Side-chain changes in a nanobody directed at a PepSY domain-containing protein

The target is a PepSY domain-containing protein from Bdellovibrionota.

Target sequence: MKKVIIGSLLFASSLALAAKSADMASKFVPNSKVVHETSKEVKMQTDHGSLIDIEFGMDGAFNEASGTNVDKDVFNPPDKMLTLKDAVAAAKKAGKNPVGKWSLEKGTLTGWAYEFQGFENGKEMEYVIDAKSGELKKAKKD

Starting nanobody sequence: DVQLQASGGGSVQAGGSLRLSCVASQNLSSTWRIGWYRQVPGSQRERVALISILGTYYAGSVEGRFTISRDNAKNSIYLQMNNLKPEDSAVYYCRARKSGDYWGQGTQVTVSS

Computed backbone of the complex, before any changes:
């Protein structure tokens, strides 16, 4: 006779998903600690004091990451995407110099891409680097 | 700092439509990452829709039914919600990110069968 323990299974599944998300996030961001975790969102504090935010979908798949210190942050995404370091190097090869904030997410226009902030001639710029090829897809003045 | 004011929630029967609005206290240029999230009490917050210079994103449960848009001249973002289902009942929050990370106050959407 199967007992009605659906509530316990849902609770355990939610905790298991949060732990899985935190484990994945810890692999993406070495030398860091988890400072907030749910099944959908993990915040990692880096050894240099910045935060990297990682969001997950309903199935536990990686959806998005963002950080604030492109020069010191380390991020190693899944699915053979470029690391943050390699994406920054790709931007520099295209003549763009990322500063400060960065993000990695997927959009209908670009696929998976890094977004970087930059400055040119005193103007704020946004750079879009393809997360798999390193191609500069956009350089847009704010 | 950016203040976001969400509105447009309410009660509707299944199959109905609602349009959520979120007005920002300052210019939200096209480089802002703007989204809608929802939360049912006792559950975790879920990303519903995002618009940015990368294009759009929709959660699979709302794709084809919901449309995110923005009007930069009015500092506003919108979520058009069509063919609403009871499962869409939640508090909806707008979020805008660029130099900072800002959340609006929630607006309740209730869909009755």

None of these binders has been made or assayed, and all structures and outcomes are computed predictions.

The first trial makes the change R97Y in the binder's CDR3, where Arg97 forms salt bridges with target Glu55 and Glu64. By the score, the variant is far inferior to the starting design. It cannot be placed reliably on the target, perhaps because a neutral ring offers these acidic residues no countercharge.

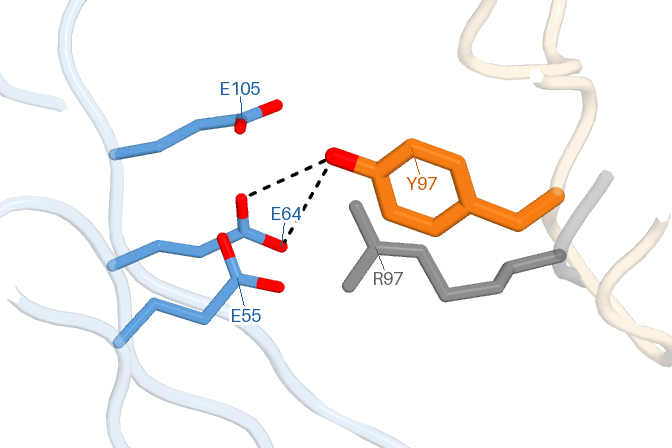
R97Y beside target Glu55, Glu64 and Glu105, with the old side chain gray, the new one orange and the target's residues blue. Here and below, any dashes link polar atoms that lie close in one sampled model; the text follows the consensus of the predictions, so the two can differ.

T56I alters a CDR2 threonine whose backbone hydrogen-bonds to target Thr108. The result is inferior to the running best, still the starting design. Ile56 keeps a bond to Thr108 but loses the backbone-to-backbone pairing, and binder Arg33 loses target Glu115. The larger, nonpolar side chain may shift the loop.

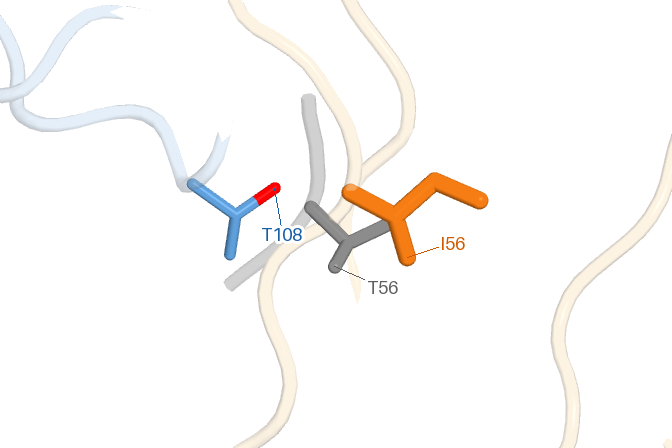
T56I beside target Thr108.

Next comes L54T in CDR2. Leu54 lies against target Glu105, Thr110, Ala113, Glu115 and Val128, and pairs its backbone with target Thr108 and Leu109. The score is essentially unchanged, and leucine stays. Threonine gives up Ala113 and Val128 but hydrogen-bonds to Glu105 and the Thr110 backbone, so polar gains plausibly offset lost packing.

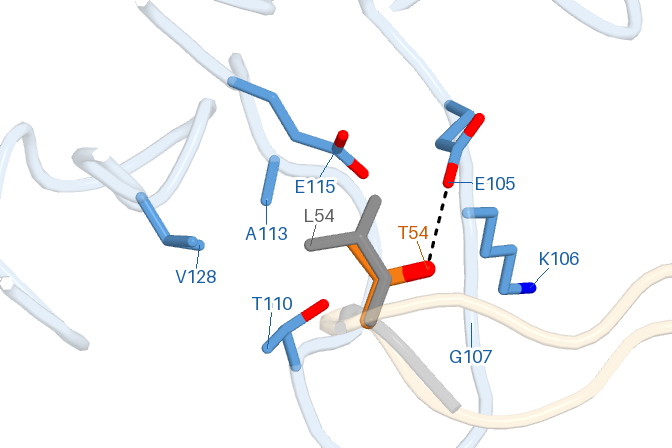
L54T among target Glu105, Thr110, Ala113 and Val128.

In CDR1, T31I replaces a threonine that touches target Glu126 and hydrogen-bonds to target Asp142. This design is inferior by the score. Ile31 adds contact with target Lys140 but loses the hydrogen bond, probably a poor exchange on so charged a surface.

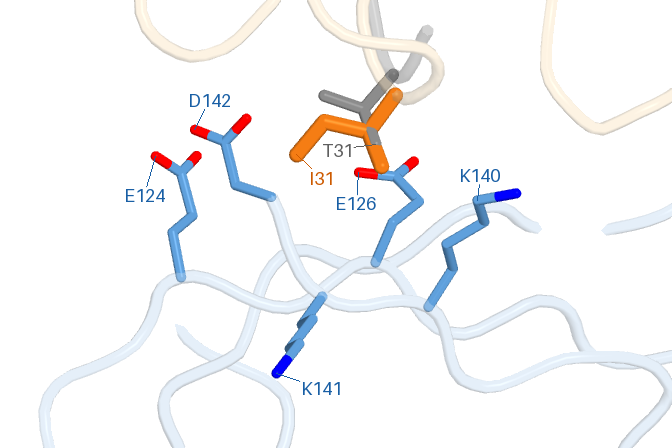
T31I near target Glu126, Lys140 and Asp142.

T31N puts asparagine in place of the same threonine beside target Glu126 and Asp142. It too proves inferior. Asn31 hydrogen-bonds to both residues, so its own contacts do not explain the result, although binder Arg33 loses its salt bridge with target Glu115.

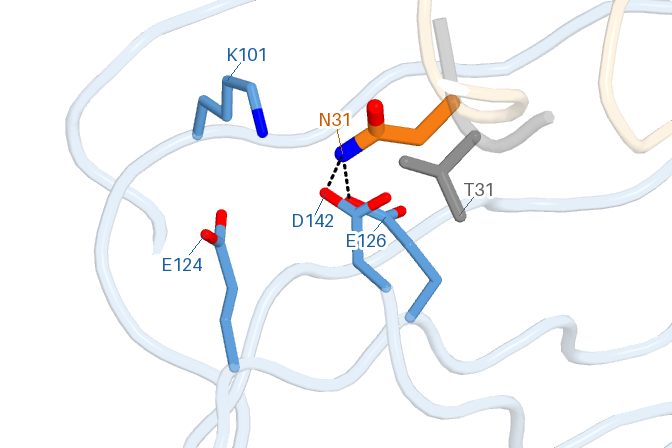
T31N near target Glu124, Glu126 and Asp142.

L54F introduces a ring where the binder's leucine meets target Glu105, Thr110, Ala113, Glu115 and Val128. The score marks it as far inferior. No dependable arrangement of the complex emerges, which suggests that the site is too tight for phenylalanine.

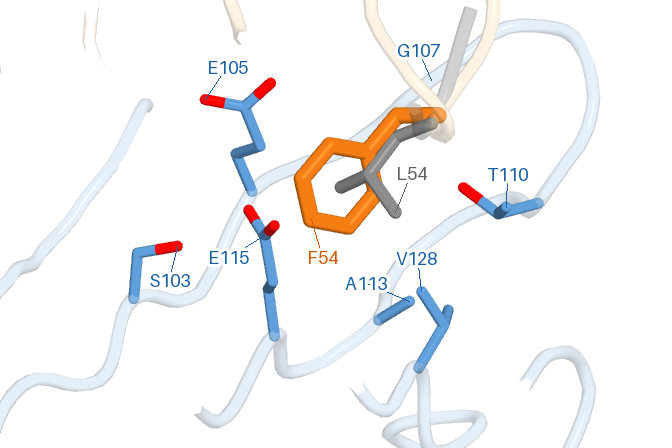
L54F among target Glu105, Thr110, Ala113 and Val128.

L50Y changes a CDR2 leucine that only grazes target Glu105. The variant is inferior to the running best. Tyr50 gains a hydrogen bond to Glu105, but binder Leu54 loses its backbone bond to target Leu109 and its packing against target Thr110. Accommodating the ring may displace CDR2.

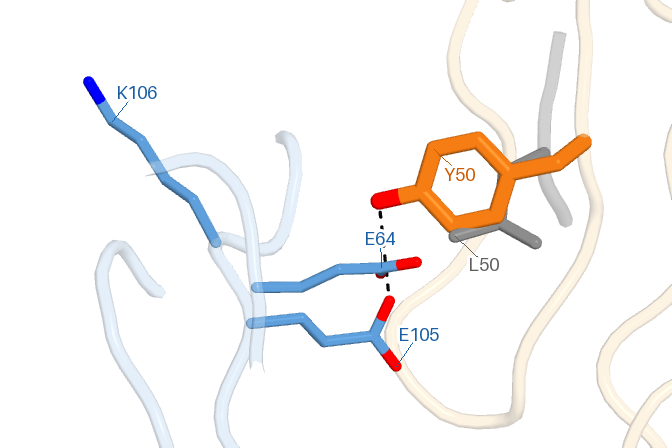
L50Y beside target Glu64, Glu105 and Lys106.

L54V shortens the leucine that reaches target Ala113 and Val128 while pairing with the backbone of target Thr108 and Leu109. It is superior by the score and becomes the running best. Val54 sits against target Glu105, Gly107 and Thr110, and the backbone pairing extends to Thr110. A compact side chain seems to let the loops draw closer. Threonine makes the same pairing without a net gain, so nonpolar character probably matters too.

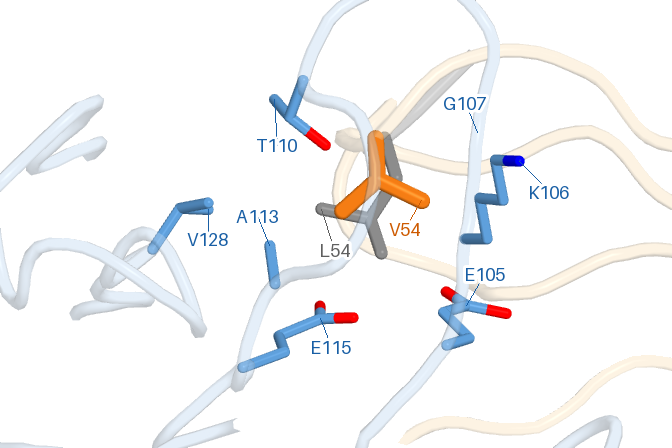
L54V among target Glu105, Gly107, Thr110 and Val128.

With Val54 carried forward, R97H replaces an arginine that now bridges to target Glu64. The outcome is far inferior. His97 makes a hydrogen bond in place of the salt bridge, and binder Val54 loses a bond to target Thr110. Short and mostly uncharged, histidine is probably a weak substitute.

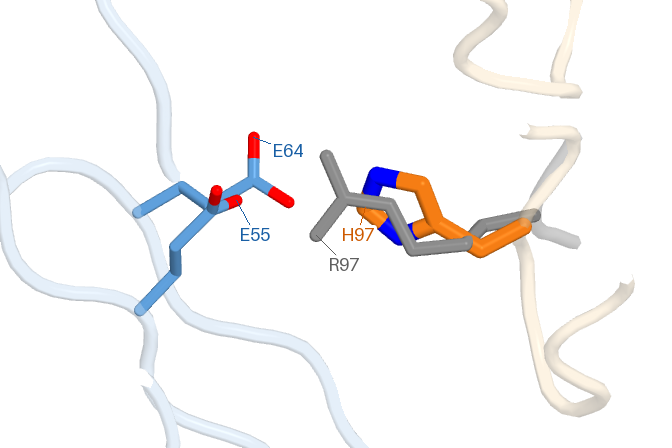
R97H near target Glu55 and Glu64, with the old binder laid onto the new pose.

R97Q exchanges the same partner of target Glu64 for glutamine. By the score it is far inferior, and its position on the target is uncertain. A long polar side chain apparently does not suffice without the charge.

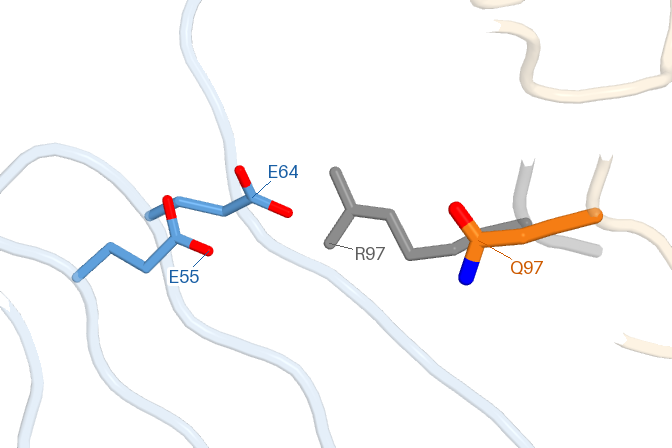
R97Q near target Glu55 and Glu64.

V54Q lengthens the side chain resting on target Glu105, Gly107 and Thr110. This variant is far inferior to the running best. Gln54 reaches target Val128 and hydrogen-bonds to Thr110, but backbone pairing survives only with target Leu109. The extra length likely pushes the loops apart.

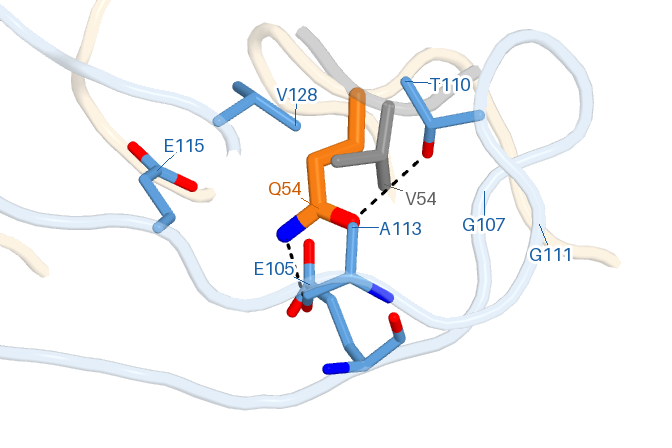
V54Q among target Glu105, Gly107, Thr110 and Val128.

I53L alters a CDR2 residue that contacts target Glu115, Val128, Lys138 and Lys140. The score finds it superior, and Leu53 joins Val54 in the running best. Leucine lies against target Glu126, Val128 and Lys140 and retains a backbone hydrogen bond to Lys138. Target Glu115 gains a salt bridge from binder Arg33 and a hydrogen bond from binder Ser52, while binder Ser30 loses its bond to Lys140. Moving the side-chain branch may free Glu115 for polar partners.

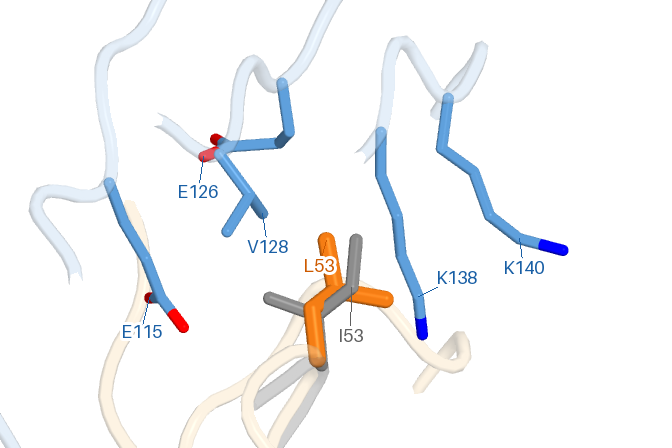
I53L among target Glu115, Glu126, Val128, Lys138 and Lys140.

V54I adds a carbon to the valine that touches target Glu105, Gly107, Thr110 and Glu115. The design is inferior by the score. Ile54 reaches target Ala113 but loses the backbone pairing with target Thr108 through Thr110, and binder Thr56 loses bonds to Thr108. Even a little more bulk appears to disturb the fit.

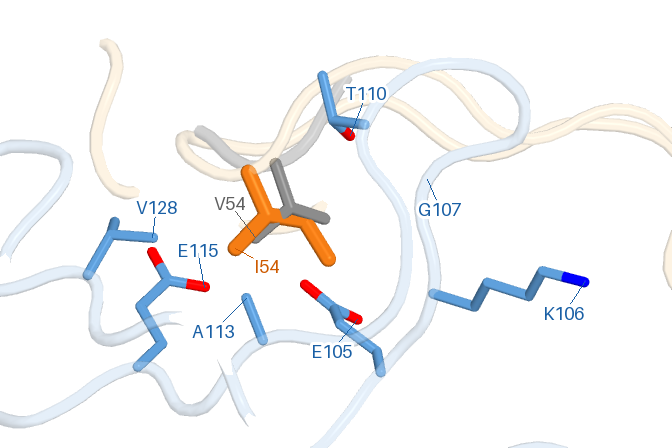
V54I among target Glu105, Gly107, Thr110 and Ala113.

R33F replaces the CDR1 arginine that forms salt bridges with target Glu64, Glu105 and Glu115. A far inferior design results, with no trustworthy model of the complex. Phenylalanine presumably leaves this acidic cluster uncompensated.

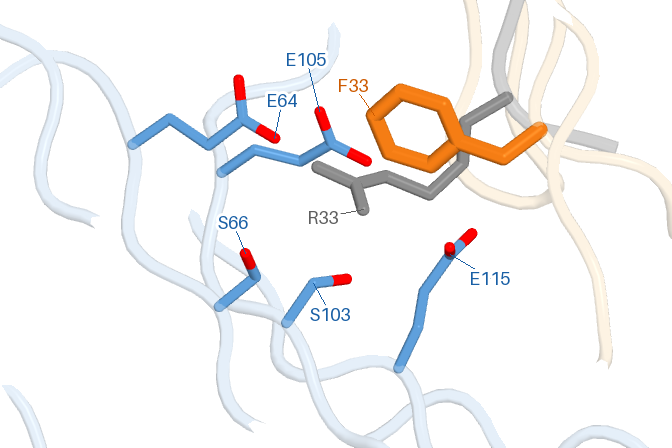
R33F facing target Glu64, Glu105 and Glu115.

R97D reverses the charge of a residue that, in the running best, bridges to target Glu55 and Glu64. It is far inferior by the score. Asp97 pairs instead with target Lys101, and binder Arg47 picks up Glu55. These bridges seem unable to make up for placing an acid near other acids.

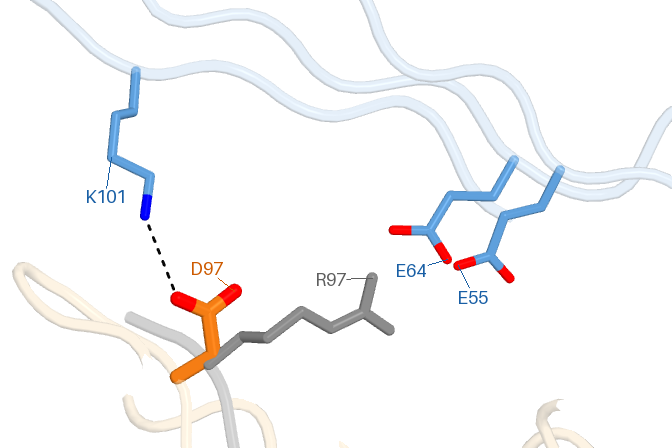
R97D near target Glu55, Glu64 and Lys101.

Also in CDR3, K98M changes a lysine that lies against target Asp142 and forms a salt bridge with it. The score rates the variant far inferior. Met98 still touches Asp142 and its backbone hydrogen-bonds to target Lys101, while binder Ser52 loses target Glu115. Since methionine is similar in size, the missing charge is the likely cause.

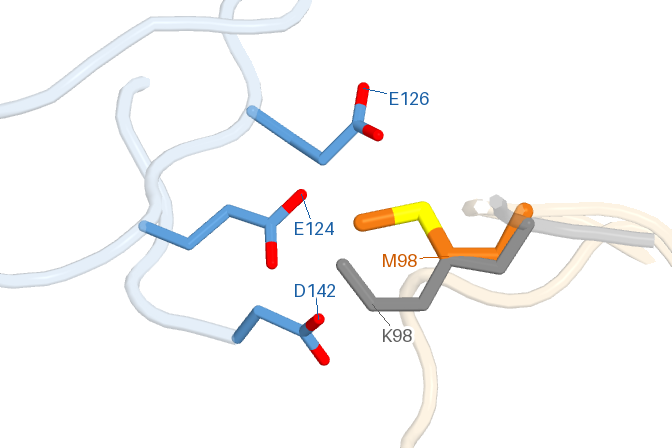
K98M near target Glu124, Glu126 and Asp142.

Y57N replaces a CDR2 tyrosine in only marginal contact with target Asn63 and Lys106. The variant is superior by the score and becomes the running best. Asn57 hydrogen-bonds to the Lys106 backbone, binder Arg33 gains packing against target Ser103 and Glu105, and binder Leu50 also meets Glu105. Trading a little-used ring for a small amide may let this surface settle closer.

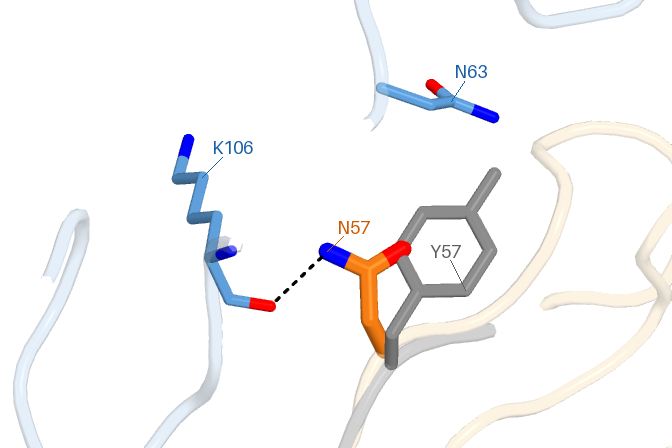
Y57N beside target Asn63 and Lys106.

S52Y changes the CDR2 serine that hydrogen-bonds to target Glu105. Against the running best it is far inferior. The complex cannot be modelled with confidence, possibly because there is no room for a ring between the loops.

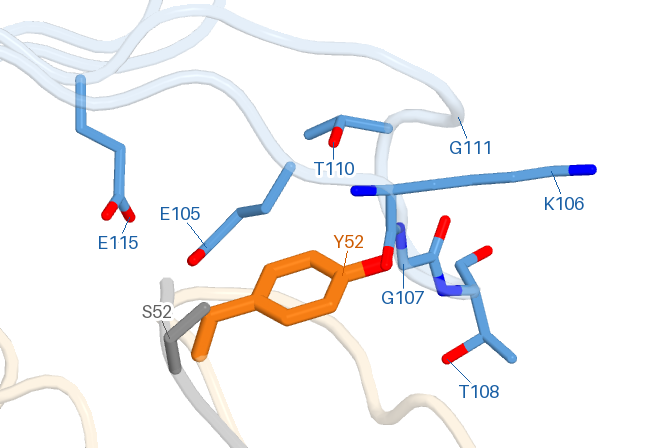
S52Y near target Glu105, Gly107 and Thr110, with the variant laid onto the earlier design's pose.

The best design overall carries I53L, L54V and Y57N. It is far superior to the starting design by the score, and its interface is predicted with confidence.

Final sequence: DVQLQASGGGSVQAGGSLRLSCVASQNLSSTWRIGWYRQVPGSQRERVALISLVGTNYAGSVEGRFTISRDNAKNSIYLQMNNLKPEDSAVYYCRARKSGDYWGQGTQVTVSS

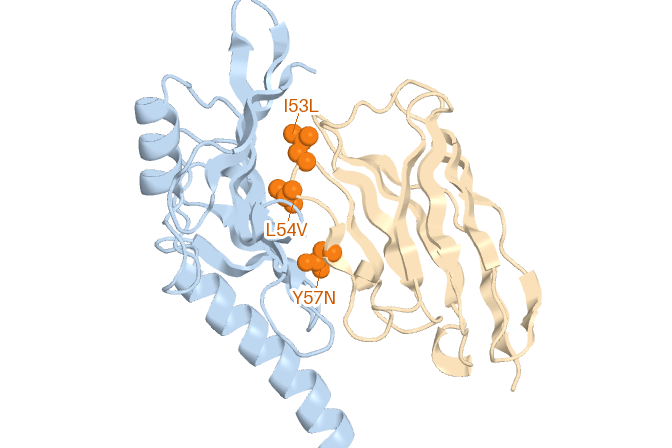
The final complex, with the target pale blue, the binder pale orange and the side chains that differ from the start as orange spheres.

The predictions favor a binder that meets this target's acidic surface with positive charge. Binder Arg33 serves target Glu64, Glu105 and Glu115, binder Arg97 serves target Glu55 and Glu64, and binder Lys98 serves target Glu124 and Asp142. Every replacement tried at these positions is far inferior. Binder Tyr37, Arg47 and Arg95 also contact the acidic surface, but no trial tests them.

In CDR2 the predictions favor a close fit to the target loop around Thr108. On the binder, that means a compact, nonpolar valine at position 54, leucine at 53 against target Val128, and small hydrogen-bonding residues at 52, 56 and 57. Threonine remains the preferred residue of those tried at binder position 31. The changes to avoid are loss of positive charge, aromatic rings at binder positions 50, 52 and 54, and side-chain contacts gained at the expense of backbone pairing with target Thr108 through Thr110.